# Substitutions in a nanobody designed against a recombinase domain-containing protein

Target, a recombinase domain-containing protein (possibly one domain of it): MEAATEAILQFLVNKRYIGRRHFPEKKLISSRTKWLSKEERRAFEKEYKTLLSENYLTRTKKRTGKGTEWHIALNPRKIREIYEVL

Starting nanobody: EVQLVESGGRLVRTGGSLRLSCAASGFTFSDSDMGWFRQAPGKEREVVAAIWAADGTTTHASFVKGRFTISRDNAKNTVYLQMNSLKPEDTAVYYCAAYVPDPYRPGVETRYWGQGTQVTVSS

In silico complex, binder last:
């Protein structure tokens, strides 16, 4: 698992963004990928797409002060699998 | 003035252990995400470990998996890198880095580097 993916999942677990409680996607990704090289970013993006396609994360669009942005949460049906890899 | 001062780098045998320290000053340490990077001769600087201020999350590069641990002590304004089971390929200059939030512009950060500390692992 890529380091940035682990950091994103750990944040969502630690702050309890599970189920209906969502966090701004761009803000979280920006924070957790700021240390990466271009190659590490590409590897992260591939893995992140897999997390979405395999339903580890749920996404919803929400109105914010800066317009409409995607928000994410952990899928509660995947929590045990997430804990096993953290 | 933002300052990051690394210490603890030295010559050590394969299999040995070492703890690096990075003393920080000139900014609100507890608000800043911190990281350790390394650079071997002829290679690009690469992230070794990072720790986020907001939730205390840590990450470690796969090449140091289970061997290195980043930590921070906000009371001492210091970030640490505990290095165990050292290998010759860990030989590098190790740099402390901080992302310091701009006090006037929310969401804006400036990255600062320390001068580095040399770690050399002999066979």
């Amino acid at each position: 698992m890529e380091a940035a993916t682990e950091a994103i999942l750990q944040f969502l677990v630690n702050k309890r963004y599970i189920g209906r409680r969502h966090f701004p996607e761009k803000k979280l990704i920006s924070s957790r990928t700021k240390w990466l090289s271009k190659e590490e970013r590409r590897a992260f993006e591939k893995e992140y797409k897999t997390l979405l396609s395999e339903n580890y994360l749920t996404r919803t669009k929400k109105r914010t002060g800066k317009g409409t942005e995607w928000h994410i949460a952990l899928n509660p049906r995947k929590i045990r699998e997430i804990y096993e890899v953290l | 003035e933002v300052q990051l001062v690394e210490s603890g780098g030295r010559l050590v045998r394969t299999g040995g252990s070492l703890r690096l320290s990075c003393a920080a000053s000139g900014f609100t340490f507890s608000d800043s995400d911190m990281g350790w990077f390394r650079q071997a001769p002829g290679k690009e600087r690469e992230v070794v470990a990072a720790i986020w201020a907001a939730d205390g999350t840590t990450t470690h590069a796969s090449f140091v998996k289970g061997r290195f641990t980043i930590s921070r002590d906000n009371a001492k304004n210091t970030v640490y890198l505990q290095m165990n089971s050292l290998k010759p390929e860990d030989t590098a200059v190790y740099y402390c880095a901080a992302y310091v939030p701009d006090p006037y512009r929310p969401g804006v950060e400036t990255r600062y580097w320390g001068q580095g500390t040399q770690v050399t692992v002999s066979s």

The site was largely helical. Target Trp35, in a loop, lay among nanobody framework, CDR2 and CDR3 side chains, while target Lys34 paired with acidic residues from CDR1 and CDR3. CDR2 also met target Ser31, Arg32 and the helical surface from Ala3 to Lys15.

Numbering is sequential along each chain and follows no antibody scheme. All structures and binding outcomes came from calculation, not experiment.

## 1. Tyr99→Val

Tyr99→Val in CDR3 gave a predicted loss against the starting design. The tyrosine had rested against target Lys34 and Trp35 and hydrogen-bonded to the Lys34 backbone. The mutant could not be placed reliably, perhaps because valine lacks both ring and hydroxyl.

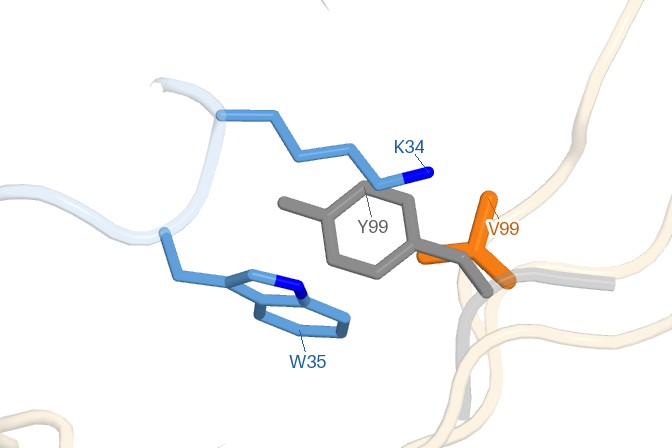
Tyr99→Val beside target Lys34 and Trp35, with the old side chain gray, the new one orange and target residues blue. Each close-up shows one of several predicted models, with close polar atoms joined by dashes; the description keeps to bonds found in a majority of the models.

## 2. Trp52→Tyr

A large predicted loss followed Trp52→Tyr in CDR2. Tryptophan had contacted target Ala7, Arg32 and Trp35 and hydrogen-bonded to the Ser31 backbone. No dependable complex emerged, suggesting that the smaller ring could not span these partners.

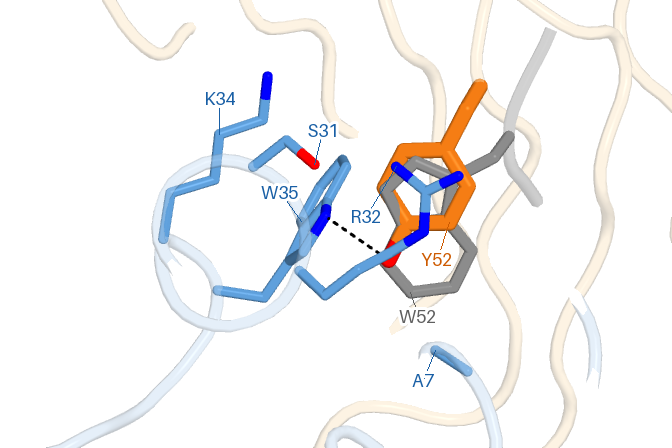
Trp52→Tyr with target Ala7, Ser31, Arg32, Lys34 and Trp35.

## 3. Ala50→Ile and Ala97→Asn

Together, Ala50→Ile in CDR2 and Ala97→Asn in CDR3 produced a predicted loss. Both positions still touched target Trp35, but binder Trp52 exchanged its hydrogen bond to target Ser31 for simple packing, and binder Thr57 left target Ala7. Added bulk at either position may have shifted the fit.

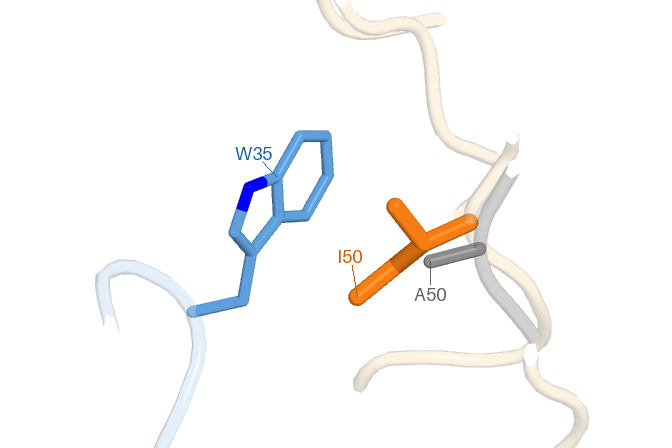
Ala50→Ile beside target Trp35.

## 4. Gly35→His and Thr59→Leu

Combining Gly35→His in CDR1 with Thr59→Leu in CDR2 caused a large predicted loss. The glycine had grazed target Trp35, and the threonine had lain against target Ala3 and Ala7. Histidine may have crowded the target tryptophan, but the mutant's placement was uncertain and neither substitution was tested alone.

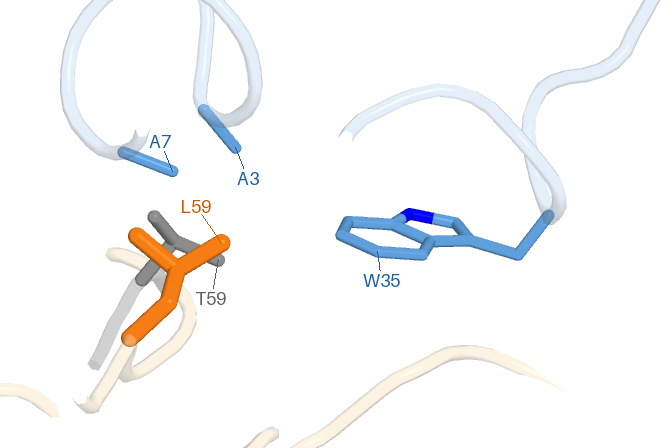
Thr59→Leu with target Ala3, Ala7 and Trp35.

## 5. Glu109→Asp

The CDR3 mutant Glu109→Asp showed a large predicted loss. Glutamate had formed a salt bridge with target Lys34, whereas aspartate yielded no well-defined complex. Since the charge was unchanged, the shorter reach was probably responsible.

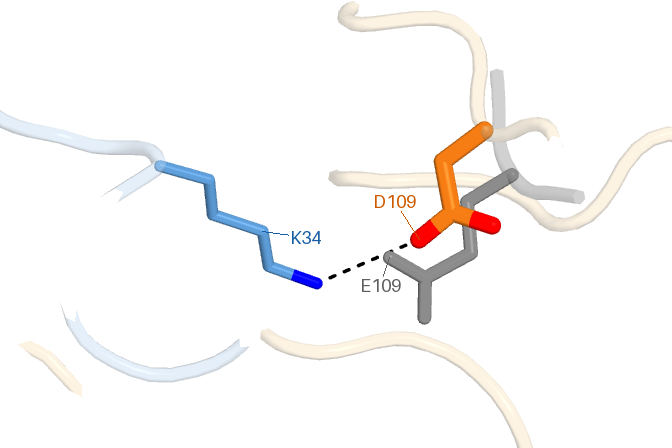
Glu109→Asp beside target Lys34.

## 6. Ala54→Asp

Ala54→Asp in CDR2 brought a predicted gain and entered the running best. The position kept its backbone hydrogen bond to target Lys15, adding contact with target Phe11 and a salt bridge to Arg32. Complementing that positive charge plausibly explained the gain.

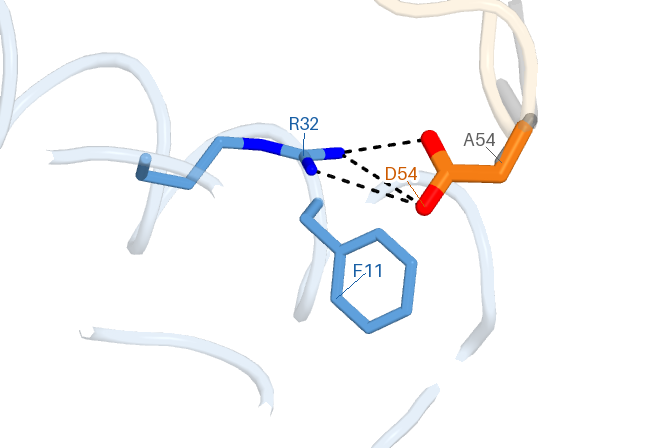
Ala54→Asp with target Phe11 and Arg32.

## 7. Asp54→Val

At the same binder position, Asp54→Val led to a large predicted loss. Valine cannot pair with target Arg32, and no convincing binding geometry was found. Because uncharged alanine had been accommodated, valine's branched shape may also have hurt.

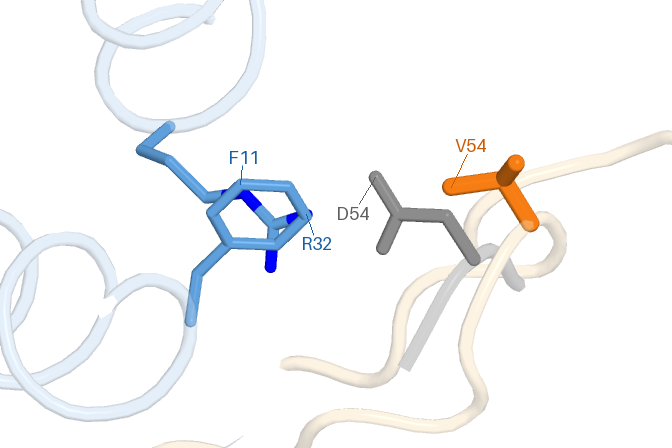
Asp54→Val with target Phe11 and Arg32.

## 8. Arg111→Leu

A predicted gain came from Arg111→Leu in CDR3, which was carried forward with Asp54. Arginine had only skimmed target Lys34 and Trp35, whereas leucine settled against the tryptophan. Nonpolar contact probably helped, as might removing a positive charge near the lysine.

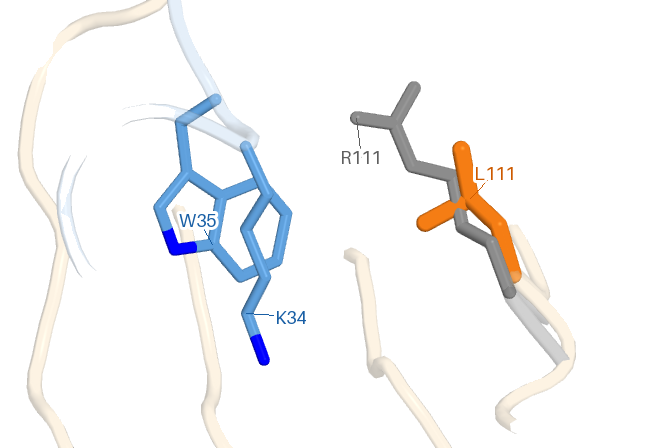
Arg111→Leu beside target Lys34 and Trp35.

## 9. Asp33→Phe and Gly35→Ile

The CDR1 pair Asp33→Phe and Gly35→Ile incurred a large predicted loss. It removed a salt bridge to target Lys34 and added bulk near target Trp35, leaving the complex poorly defined. Either change could have been responsible.

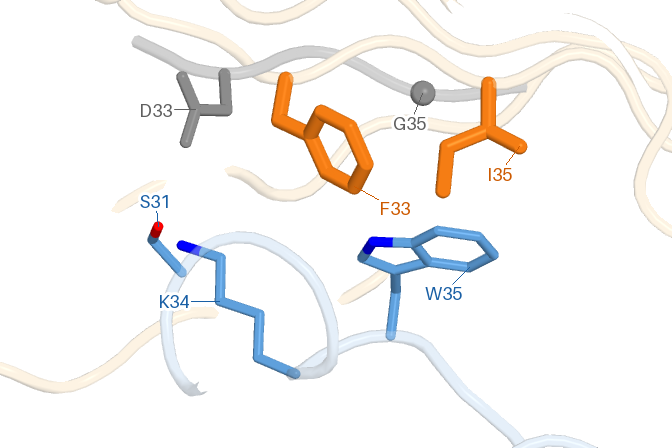
Asp33→Phe and Gly35→Ile with target Ser31, Lys34 and Trp35.

## 10. Gly35→Ala and Thr57→Val

Gly35→Ala in CDR1 and Thr57→Val in CDR2 yielded a predicted gain, and both joined the running best. Alanine met target Trp35, which glycine had scarcely reached. Valine kept threonine's contacts with target Ala7 and Gln10 but lacked its hydrogen bond to Asn14.

Hydrogen bonds from binder Asp55 to target Asn14 and from binder Tyr99 to the target Lys34 backbone also disappeared. Better nonpolar packing may have outweighed these losses, although neither substitution could be credited individually.

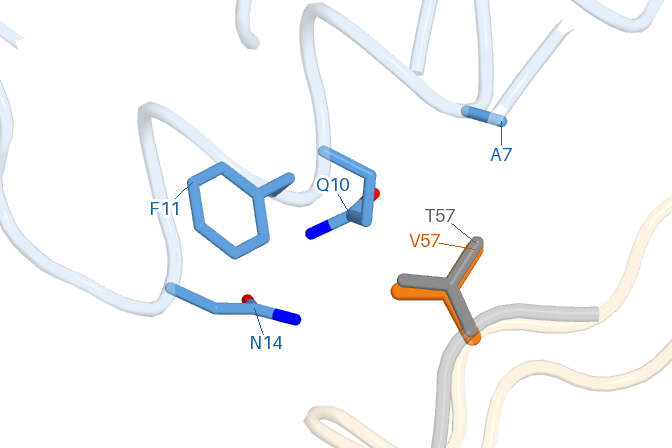
Thr57→Val with target Ala7, Gln10, Phe11 and Asn14.

## 11. Asp54→Ser

Predicted binding was essentially unchanged by Asp54→Ser in CDR2, so aspartate was retained. A hydrogen bond replaced the salt bridge to target Arg32, and the backbone bond to target Lys15 vanished. Binder Trp52 gained a hydrogen bond to target Ser31, and the new polar contacts may have compensated.

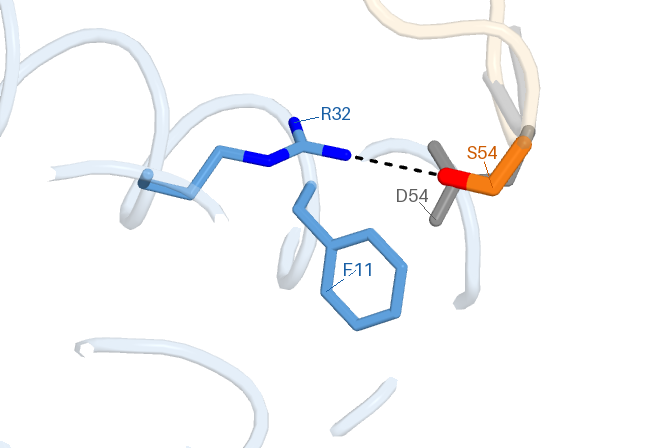
Asp54→Ser with target Phe11 and Arg32.

## 12. Asp55→Glu

Asp55→Glu in CDR2 resulted in a large predicted loss. Aspartate had touched target Phe11 and paired with Arg32, but glutamate lay against target Lys15 and paired with it instead. Binder Asp54 also lost its backbone hydrogen bond to that lysine. The extra length apparently redirected the charge unfavorably.

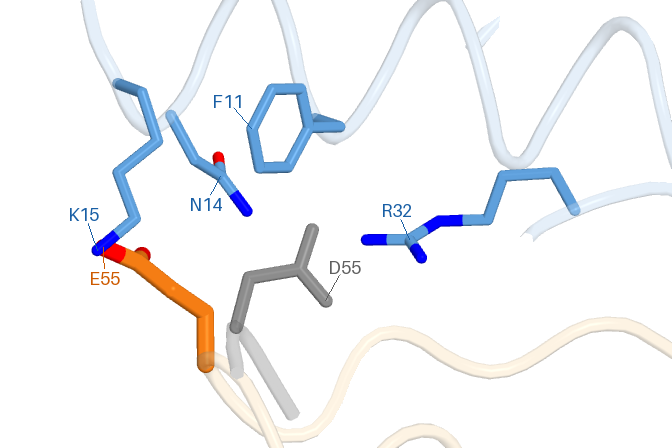
Asp55→Glu with target Phe11, Asn14, Lys15 and Arg32.

## 13. Ala35→Ile

With Ala35→Ile in CDR1, the predicted loss was large. Isoleucine still contacted target Trp35, but binder Ala97 and Leu111 no longer did, and binder Val57 parted from target Ala7. The larger side chain seemed to wedge the surfaces apart.

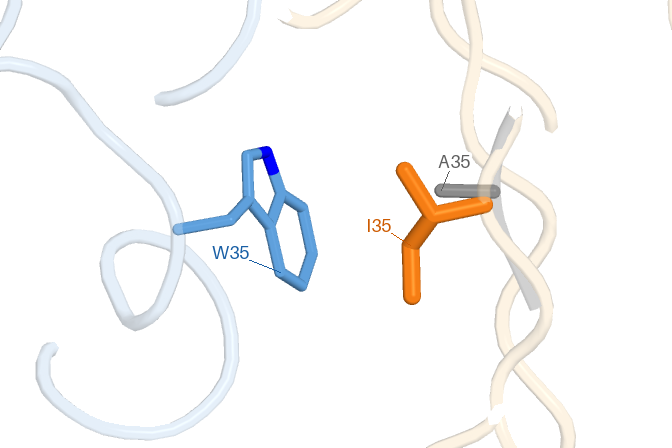
Binder Ala35→Ile beside target Trp35.

## 14. Asp33→Ile

Asp33→Ile in CDR1 gave a large predicted loss. Aspartate had lain against target Lys34 in a salt bridge, which a hydrocarbon side chain cannot form. This may explain why the mutant found no reliable orientation.

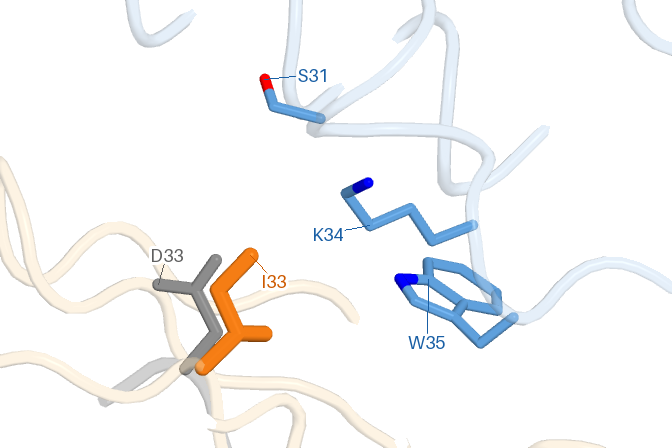
Asp33→Ile with target Ser31, Lys34 and Trp35.

## 15. Leu111→Pro

A predicted loss accompanied Leu111→Pro in CDR3. Leucine had leaned on target Trp35, whereas proline made no persistent contact with the target. Its compact ring probably fell short and may also have distorted the backbone.

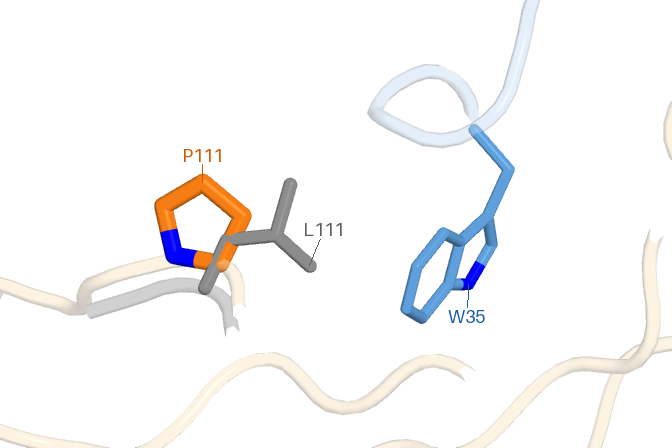
Leu111→Pro beside target Trp35.

## 16. Asp33→Met and Asp54→Leu

The mutant carrying Asp33→Met in CDR1 and Asp54→Leu in CDR2 suffered a large predicted loss. The aspartates had paired with target Lys34 and Arg32, respectively, and without them the binding arrangement was unresolved. Lost charge pairing was a likely cause, though each substitution's share was unknown.

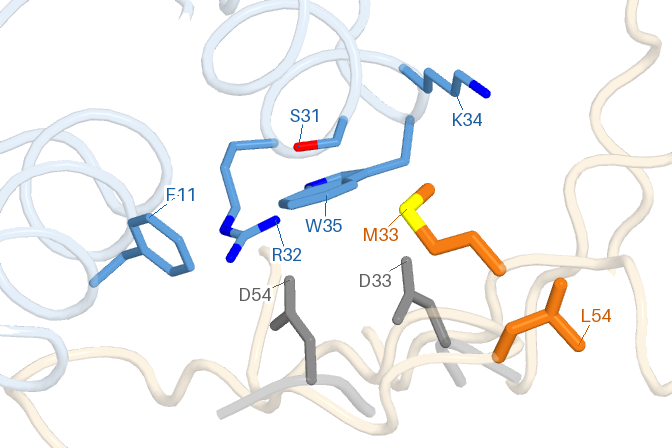
Asp33→Met and Asp54→Leu with target Phe11, Ser31, Arg32, Lys34 and Trp35.

## 17. Asp33→Glu

In CDR1, Asp33→Glu produced a large predicted loss. Glutamate still touched target Lys34 but no longer formed the salt bridge, suggesting that the carboxylate had to be precisely placed.

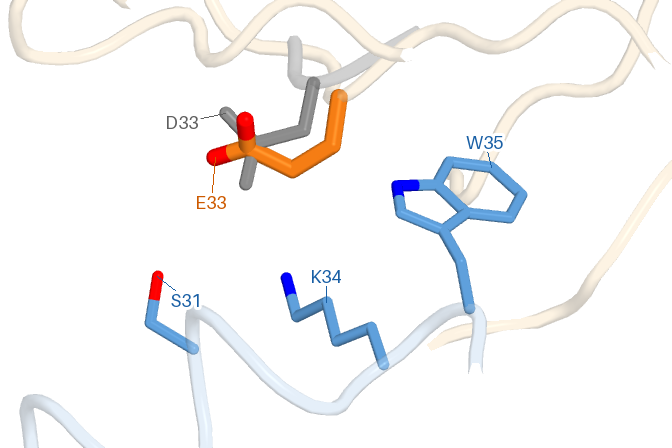
Asp33→Glu with target Ser31, Lys34 and Trp35.

## 18. Asp55→Gly

For Asp55→Gly in CDR2, the outcome was a large predicted loss. The side chain that had met target Phe11 and Arg32 was gone, and no trustworthy complex was obtained. Greater loop flexibility may have compounded the missing contacts.

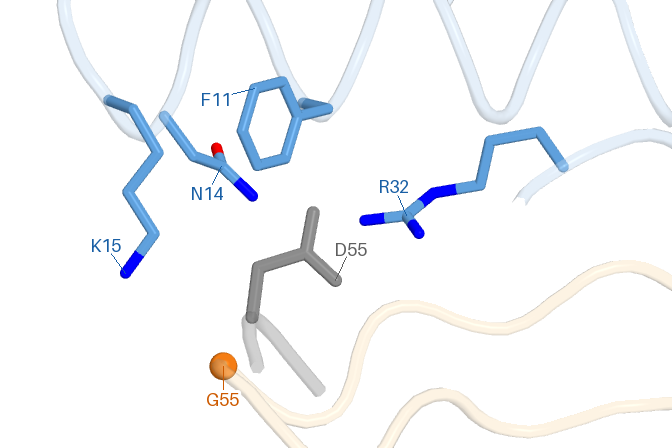
Asp55→Gly, laid onto the earlier design's pose, with target Phe11, Asn14, Lys15 and Arg32.

## The best design and the target's preferences

The best design overall was mutant 10: EVQLVESGGRLVRTGGSLRLSCAASGFTFSDSDMAWFRQAPGKEREVVAAIWADDGVTTHASFVKGRFTISRDNAKNTVYLQMNSLKPEDTAVYYCAAYVPDPYRPGVETLYWGQGTQVTVSS

It carried Gly35→Ala, Ala54→Asp, Thr57→Val and Arg111→Leu, and showed a large predicted gain over the start with a confidently modelled interface.

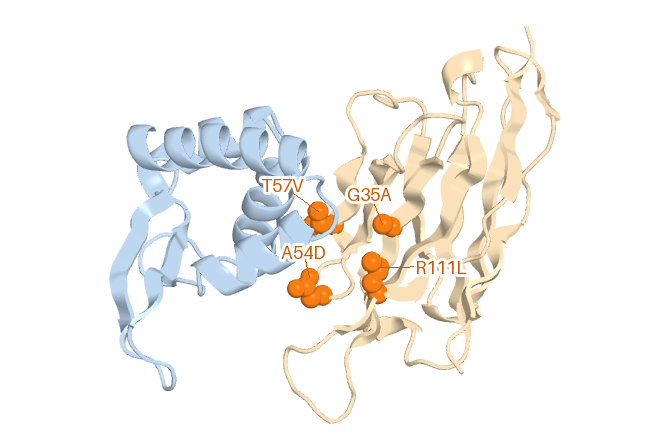
The whole complex, with the target pale blue, the binder pale orange and side chains differing from the start as orange spheres.

The predictions favored a close, largely nonpolar enclosure for target Trp35, built from binder Phe37, Trp52, Tyr99 and Leu111 with small alanines at 35, 50 and 97. Binder Val57 and Thr59 covered the helical surface at target Ala3, Ala7 and Gln10.

They also favored acidic side chains of particular lengths: binder Asp33 and Glu109 for target Lys34, and binder Asp55 for target Arg32, supported by aspartate or serine at binder position 54.

Binder changes predicted to be worth avoiding were bulk at 35, smaller replacements for Trp52 or Tyr99, proline at 111, and bulky hydrophobic residues at 33 or 54. Preserving charge was not enough, since exchanging aspartate and glutamate at 33, 55 or 109 gave a large predicted loss each time.